Researcher: What surface does this minibinder have to cover?

Modeller: A largely helical face of the inositol diphosphatase DSP5 from Arabidopsis thaliana, together with adjoining loops. Every structure and every change in binding here is predicted, not measured.

Researcher: The target sequence is: MGLIVDDDNDGEVLIPPPNFSMVEDEIYRSGFPELENFGFLSTLNLRSIIYLCPEPYPEDNLKSLASNNIKLFQFGIEGKTDPPTPMPKDTVLSALRVLVDVRNHPILIHCKRGKHRTGCLVGCLRKVQNWCLSSVLEEYQKCAGLKWRQRDLRFIEDFDVLRLKQCLYSIIYQYNGYGLKRRKLLYQEENVVQEQQKPQATKG

The 67-residue starting binder is: MSYRELSREQVEQIAEPAEAGDEERAFELFEEFVEEMEDLAQLYYYYKYMFAAVLSGGFEEFRRRLR

In silico complex, binder last:
Amino acid sequence: MGLIVDDDNDGEVLIPPPNFSMVEDEIYRSGFPELENFGFLSTLNLRSIIYLCPEPYPEDNLKSLASNNIKLFQFGIEGKTDPPTPMPKDTVLSALRVLVDVRNHPILIHCKRGKHRTGCLVGCLRKVQNWCLSSVLEEYQKCAGLKWRQRDLRFIEDFDVLRLKQCLYSIIYQYNGYGLKRRKLLYQEENVVQEQQKPQATKG
Amino acid sequence: MSYRELSREQVEQIAEPAEAGDEERAFELFEEFVEEMEDLAQLYYYYKYMFAAVLSGGFEEFRRRLR
């Protein structure tokens, strides 16, 4: 039997990376993808990957990213350490800024196992989405399984969503600058970055 | 698909000028709606779906998502 997969030019089996799931439309999560997973990943039409480990991405994986025009955003967060270290708030915020920017979608988040570092980032996204805290923590624990960590729960609880509000405005004004850049070309009047001069009369 | 952060009226207010080729008016309304948003989740989803419609070729895709 050719394999279950259709046909013959596509006869290979498509194998998702470990712990793969959809976070929401255009956003996926997993553990570390191996070469045999890239056939499956290509079906997602990924534009980028958020990689949360400190080790360099393997050369063979980089070749697969290059042939698919996938951008790699690496935010190195140490996994298990002895003694344990806190989850780095600023690094997670930087990754979250990349995650919420739709120019990077479809996007895959992964670490080694797709549980702890990935789960912390997704938990912070859920707080942005105004999920109640109990639901956010429940999702983290379900995805982490038996290896969930109290420090990760505490990190998610303590994450300050107001820091992300400023990030979202920054991203929005870059996009308005995209439209305003087109308008500026028609008028050609400013040498100053007009978006940065426009006052933010917001309540946030 | 349900646009969690959008009313039908808000969506139509942007889609109509965009479909008529008045991108300038559509961006103007987008900026006004963003500035009035106080809820972070509303801001996130409005940004996500509205800007994706703009990036994908204007508001034709946005109208299609309304159903």

Call the best design so far the template. Where does the E38D+L40P+Y47W mutant land relative to it?

Modeller: On par, as predicted. The mutations shorten a loop acid and put proline and a larger ring into helix 3. Neither design has a reliable placement on the target, so the tie says little about what an interface would tolerate. The template stays unless a mutant beats it.

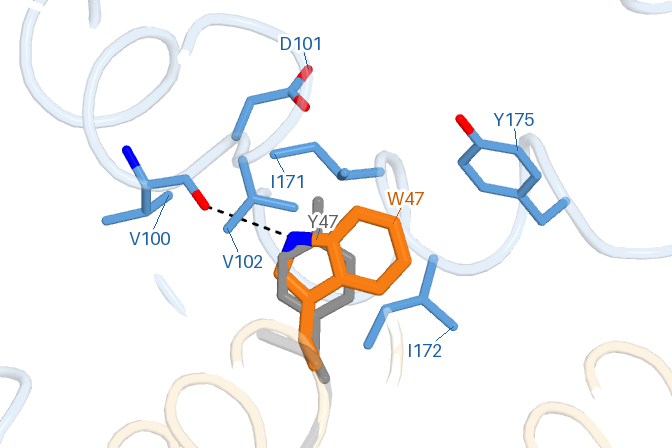
Y47W near target Val100, Val102 and Ile172, with the old side chain gray, the new one orange and target residues blue. Only one of the repeated predictions is pictured each time, with dashes for its possible hydrogen bonds; the text counts only contacts that most of the models share.

Researcher: So if I introduce E28Q+E38L+Y45E, does binding go down?

Modeller: Yes, predicted binding drops. Two acids become neutral, and a helix 3 aromatic becomes acidic. With no trustworthy pose, contacts cannot explain the loss.

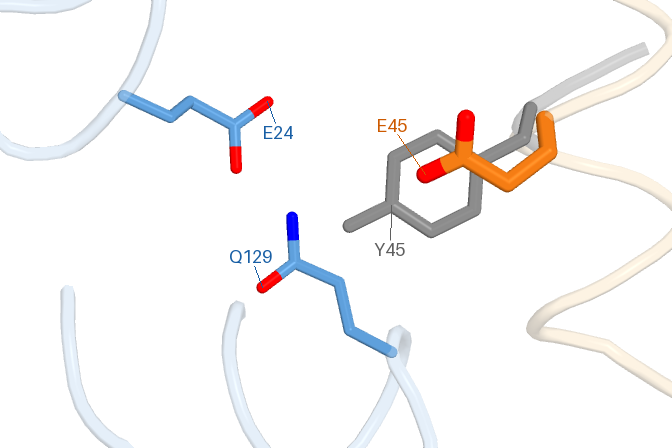
Y45E with target Glu24 and Gln129.

Researcher: Would E35D be preferred over the template?

Modeller: No; neither is expected to bind better. This helix 2 side chain keeps its charge and loses a methylene, and the docking remains uncertain.

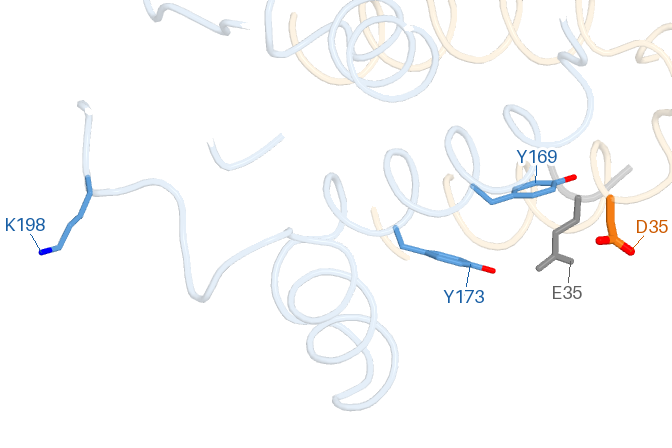
E35D with target Tyr169, Tyr173 and Lys198.

Researcher: Is binding lower or higher after R4S+Y45T+Y47F?

Modeller: Neither; it is computed to be essentially the same. Removing a charge near the N-terminus, plus a ring and a hydroxyl from helix 3, leaves the binder's position unresolved.

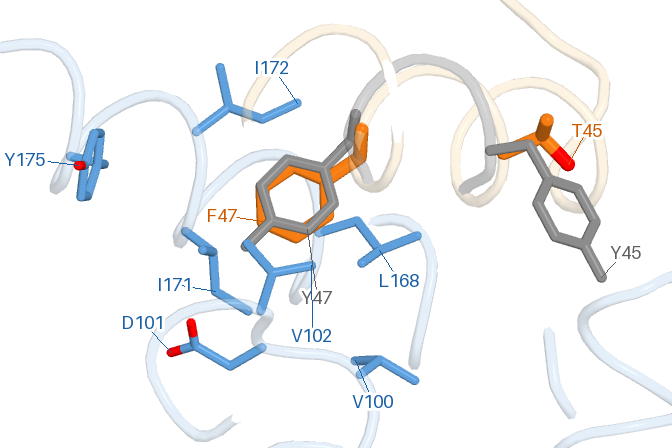
Y47F and Y45T with target Val100, Val102, Leu168 and Ile172.

Researcher: Where does E38D+L43I+F51Y land?

Modeller: Probably below the template in predicted binding. Isoleucine suits helices less well than leucine, and tyrosine adds a polar group, but without a dependable pose neither these nor the shorter loop acid can be blamed.

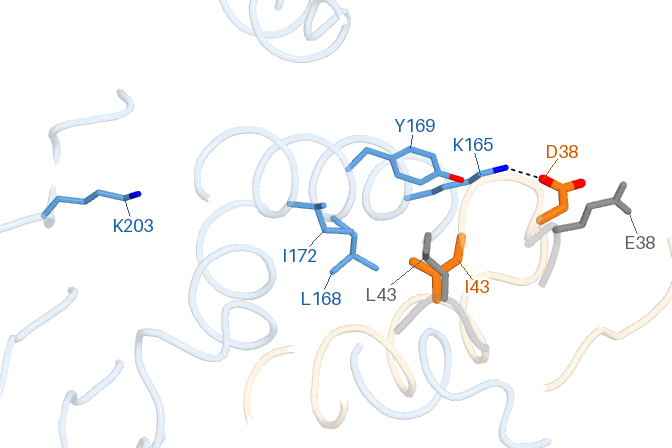
L43I and E38D with target Lys165, Leu168 and Tyr169.

Researcher: If I introduce Y45H, does binding go down?

Modeller: No, it holds steady in the prediction. A smaller, more polar ring on helix 3 still gives no settled binding mode.

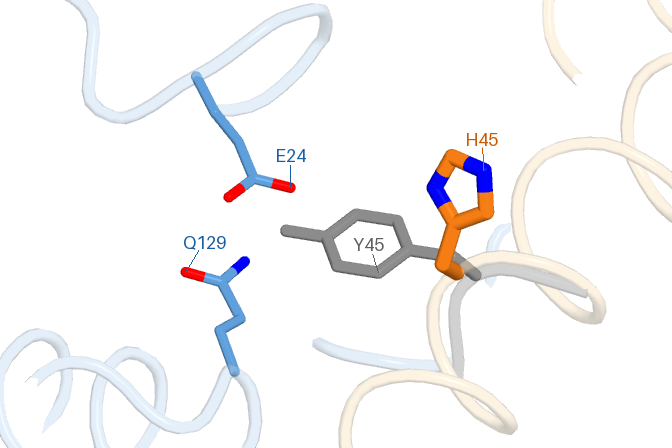
Y45H with target Glu24 and Gln129.

Researcher: Would F27R+L43I be preferred for engaging the target?

Modeller: No, the template is predicted to bind better. Helix 2 trades a hydrophobic ring for a charge, and helix 3 again takes isoleucine. Neither mutation is isolated, and there are no credible contacts to compare.

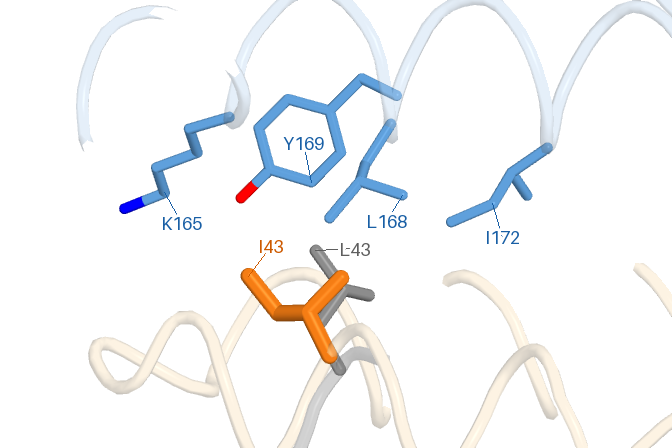
L43I with target Lys165, Leu168, Tyr169 and Ile172.

Researcher: Is binding lower or higher after F30Y?

Modeller: Lower, as modelled. The only addition is a hydroxyl on helix 2, which suggests that this position prefers a nonpolar ring, though neither design docks convincingly.

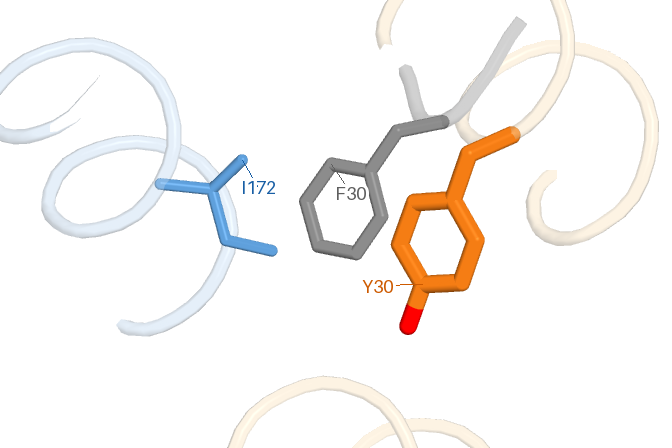
F30Y with target Ile172, the old binder laid onto the new pose.

Researcher: Where does A52R land relative to the template?

Modeller: Above it in predicted binding. With alanine at this helix 3 position, the binder has no clear placement. With arginine it has one, including a salt bridge to target Asp25. The long, positive side chain plausibly anchors the binder by reaching an acidic loop that a methyl cannot. A52R enters the template.

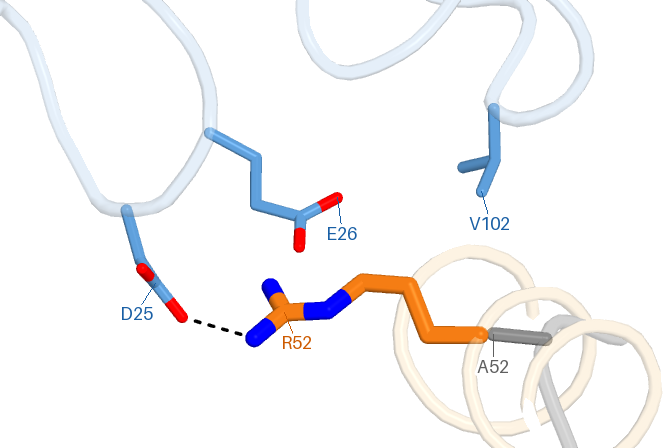
A52R with target Asp25, Glu26 and Val102.

Researcher: So if I add V34K+E38Q, does binding go down?

Modeller: Yes, predicted binding drops steeply. In the template, loop residue Glu38 forms a salt bridge with target Lys165, while Val34 on helix 2 has no persistent contact. The mutant loses its defined pose altogether. Removing an acid and adding a lysine may be unfavorable near that positive charge, but the two effects cannot be separated.

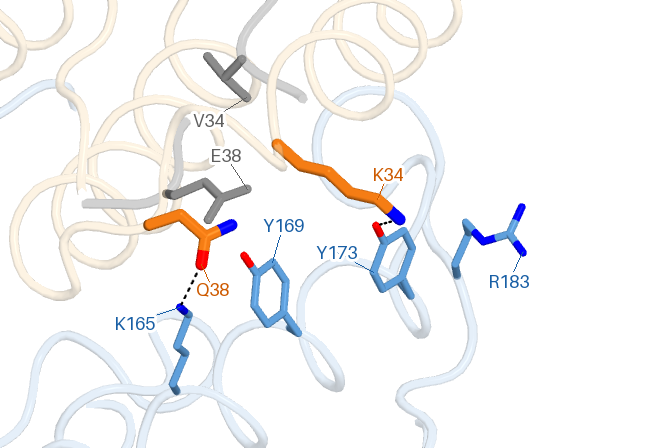
E38Q and V34K with target Lys165, Tyr169, Tyr173 and Arg183.

Researcher: Would E23L+F59W be preferred over the template?

Modeller: Yes, it is expected to bind better. Glu23 on helix 2 has no lasting partner, whereas leucine rests against target Tyr178, a good match of aliphatic chain and aromatic ring. Position 59 on helix 4 makes no regular contact before or after. The leucine is the visible explanation, though tryptophan could help indirectly. Both carry forward.

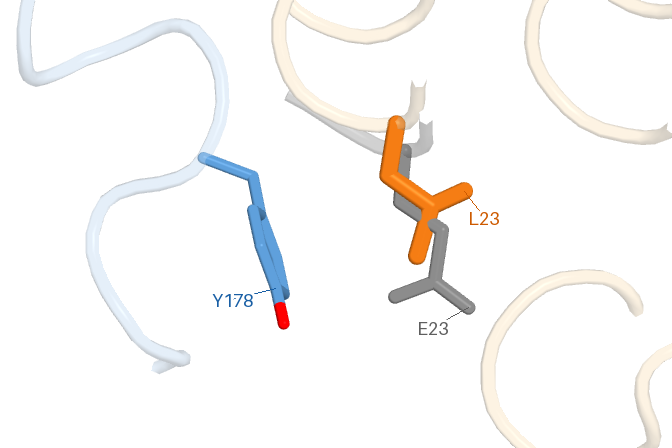
E23L with target Tyr178, the old binder laid onto the new pose.

Researcher: Is binding lower or higher after D39L?

Modeller: Lower, by prediction. Either loop residue only grazes target Asn130. Elsewhere, binder Lys48 and Arg65 gain salt bridges to target Asp25, but binder Leu40 and Leu43 lose their packing against Val161 and Leu168, respectively. The aspartate may help seat the start of helix 3, and the extra charge pairs apparently do not compensate.

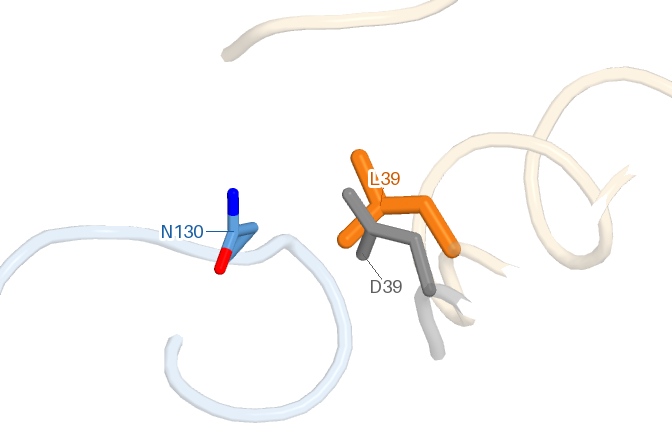
D39L with target Asn130.

Researcher: Where does R8E+E36G+Y46T land?

Modeller: Far above the template in computed binding. These positions, on helices 1, 2 and 3, have no stable target contact in either design. Binder Tyr47 does gain a hydrogen bond to the backbone of target Val100, perhaps through a small adjustment of the fold, but the contacts do not explain so large a gain. All three are kept, with none singled out.

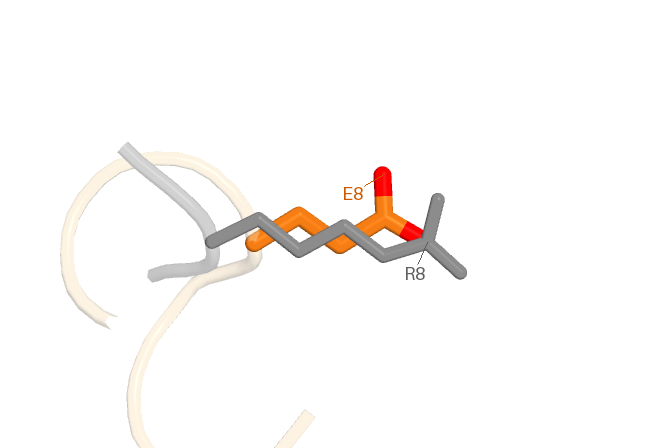
R8E, with no target residue close enough to be drawn.

Researcher: If I introduce E5Y, does binding go down?

Modeller: No, predicted binding goes up slightly. Neither residue in this N-terminal loop engages the target, while binder Glu31 now lies against target Tyr173, so the benefit is presumably indirect. E5Y joins the template.

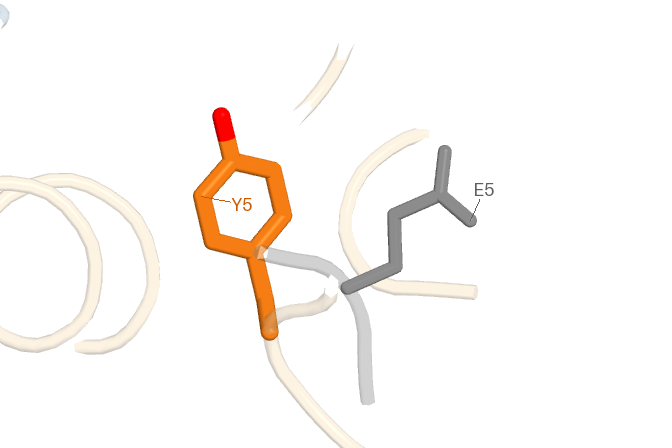
E5Y, with no target residue near enough to show.

Researcher: Would L23Y+E28F be preferred?

Modeller: No; neither it nor the template is modelled as binding better. Position 23 loses its contact with target Tyr178, while position 28, previously unengaged, meets target Leu180. Also on helix 2, Phe27 picks up target Asn176 and Leu180, and Glu31 reaches target Arg183. The gains and the loss may cancel, and the template stays.

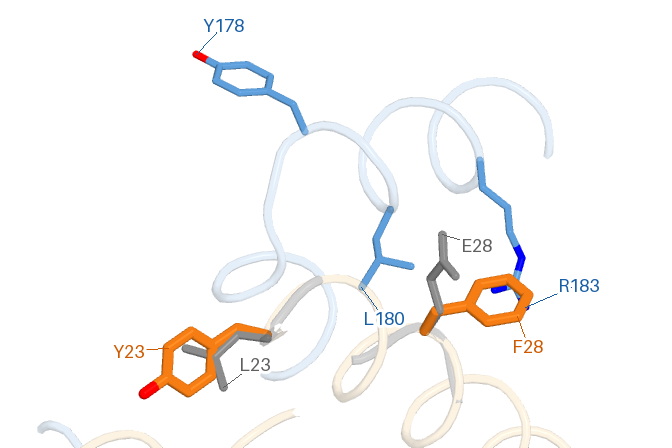
E28F and L23Y with target Tyr178, Leu180 and Arg183.

Researcher: Is binding lower or higher after L23E+T46F+R52P?

Modeller: Far lower in the prediction. The mutant gives up the leucine that meets target Tyr178 and the arginine that pairs with target Asp25, and adds bulk at the noncontacting position 46. No reliable pose remains. Proline also lacks the backbone hydrogen donor that helix 3 needs, making R52P a likely contributor, though it is not isolated.

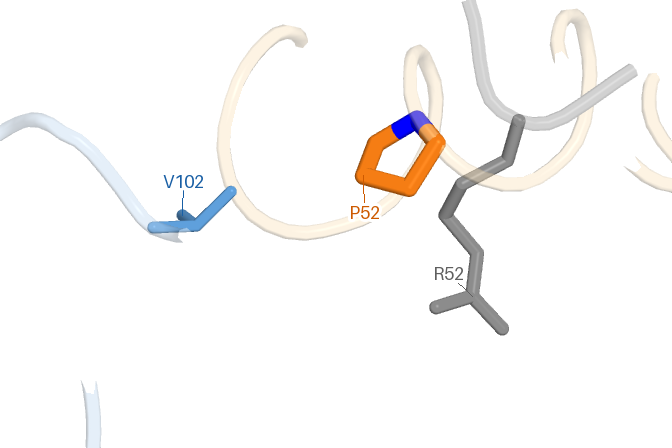
R52P with target Val102, the old binder laid onto the new pose.

Researcher: Where does L23E+F27R+L40P land?

Modeller: Far below the template in predicted binding, and the pose shifts. Binder residue 23 moves from target Tyr178 to Gly177. Binder Phe27 lies against Tyr175 and Tyr178; arginine gives up Tyr175 and hydrogen bonds to the target backbone at Tyr178 and Gly179. Binder Leu40 nestles among Val128, Val161, Leu162 and Lys165, of which proline keeps only Val128.

New polar links appear, including binder Glu24 to target Arg182, but binder Phe30 leaves Ile172 and binder Tyr44 leaves Val128. Those links seem a poor substitute for hydrophobic packing. The earlier tie involving L40P fits this reading, since that template has no defined interface to lose.

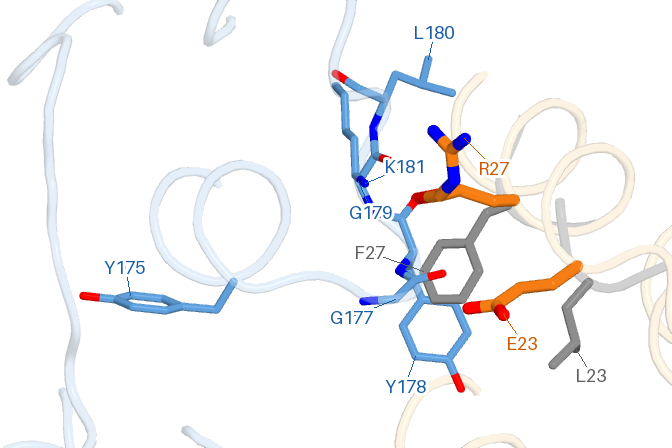
F27R and L23E with target Tyr175, Gly177, Tyr178 and Gly179.

Researcher: So if I introduce E31L+E38D+A41Q, does binding go down?

Modeller: Yes, it is predicted to drop. Binder residue 31 trades packing against Tyr173 for glancing contact with Ile172 and Asn176. Binder Asp38 bonds through its backbone to Lys165, which glutamate now only brushes. Binder Gln41 keeps alanine's contact with Gln129, bonds to that residue's backbone and reaches Asn130.

Despite further gains along helix 2, binder Met37 and Leu43 lose target Lys165, and Leu40 loses target Val161. As with D39L, loosening the start of helix 3 may outweigh the additions.

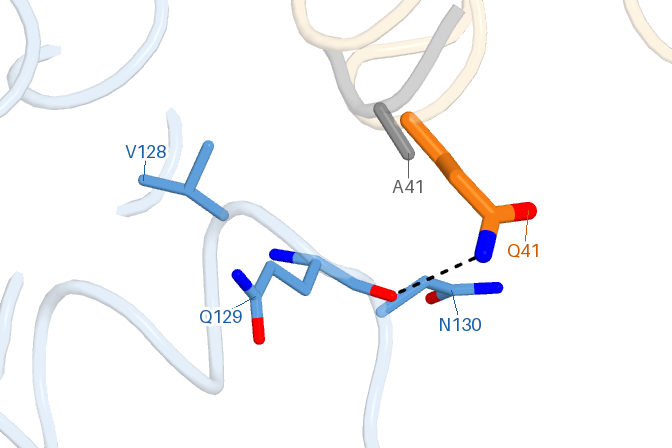
A41Q with target Val128, Gln129 and Asn130.

Researcher: Would E31N+L40I be preferred over the template?

Modeller: No; predicted binding is about equal. Binder Asn31 exchanges packing against target Tyr173 for a hydrogen bond to Asn176. Binder Ile40 occupies much the same hollow as leucine, touching target Leu164 instead of Leu162, which suggests that either aliphatic chain can serve. Other contacts come and go: binder Tyr44 gains target Leu168, for instance, while Met37 and Leu43 lose target Lys165. Neither mutation is kept.

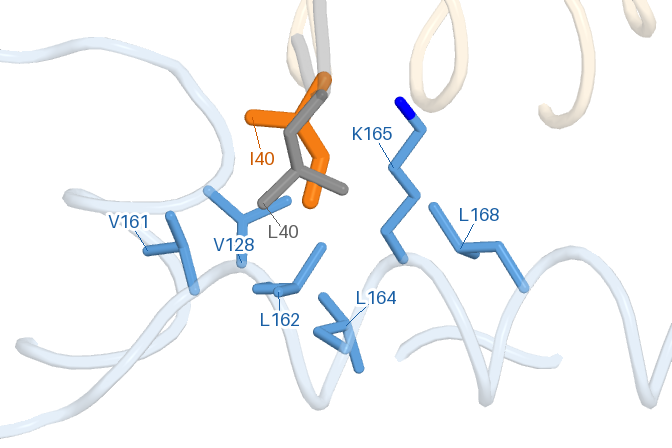
L40I with target Val128, Val161, Leu162, Leu164 and Lys165.

Researcher: Which design comes out best overall?

Modeller: The one carrying E5Y+R8E+E23L+E36G+Y46T+A52R+F59W. It is predicted to bind far better than the start, with a confidently modelled interface.

Its sequence is: MSYRYLSEEQVEQIAEPAEAGDLERAFELFEEFVEGMEDLAQLYYTYKYMFRAVLSGGWEEFRRRLR

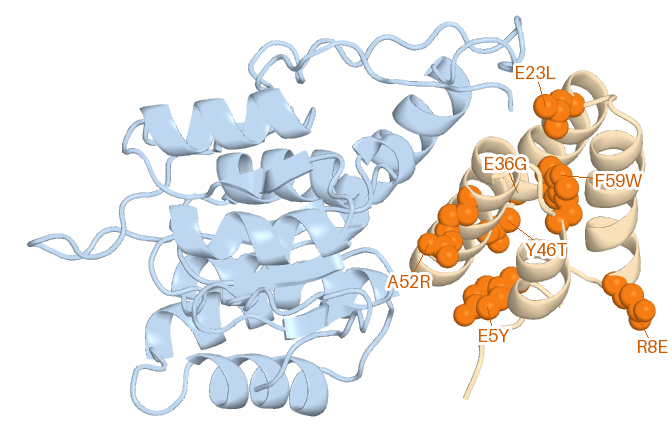
The whole final complex, with the target pale blue, the binder pale orange and side chains that differ from the start as orange spheres.

Researcher: What does this target want from a binder?

Modeller: The predictions favor a hydrophobic face on helix 3 with complementary charge at its edge. Aliphatic residues at binder positions 40 and 43 cover target Val128 and the helix from Val161 to Tyr169. Binder Tyr44, Tyr47 and Phe51, helped by Val54 and Leu55, cover the patch around target Val100, Val102, Ile172 and Tyr175, with Tyr47 also bonding to the target backbone. Positive side chains at 48 and 52 pair with target Glu24 and Asp25. Arg52 has the clearest support from a single mutation, whereas most other preferences are inferred from contacts.

On helix 2, they favor leucine at 23 and phenylalanine at 27 against target Tyr178, phenylalanine at 30 against Ile172, and an acid at 35 opposite Arg182. The binder backbone at Val34 and Met37 adds hydrogen bonds to target Tyr169 and Lys165.

They argue against tyrosine at 30 and leucine at 39 and, from combined mutations only, against proline in helix 3, arginine at 27, glutamate at 23, and lysine at 34 with a neutral residue at 38. Extra polar contacts are not expected to pay when the central packing loosens, while positions that never touch the target can still improve predicted binding.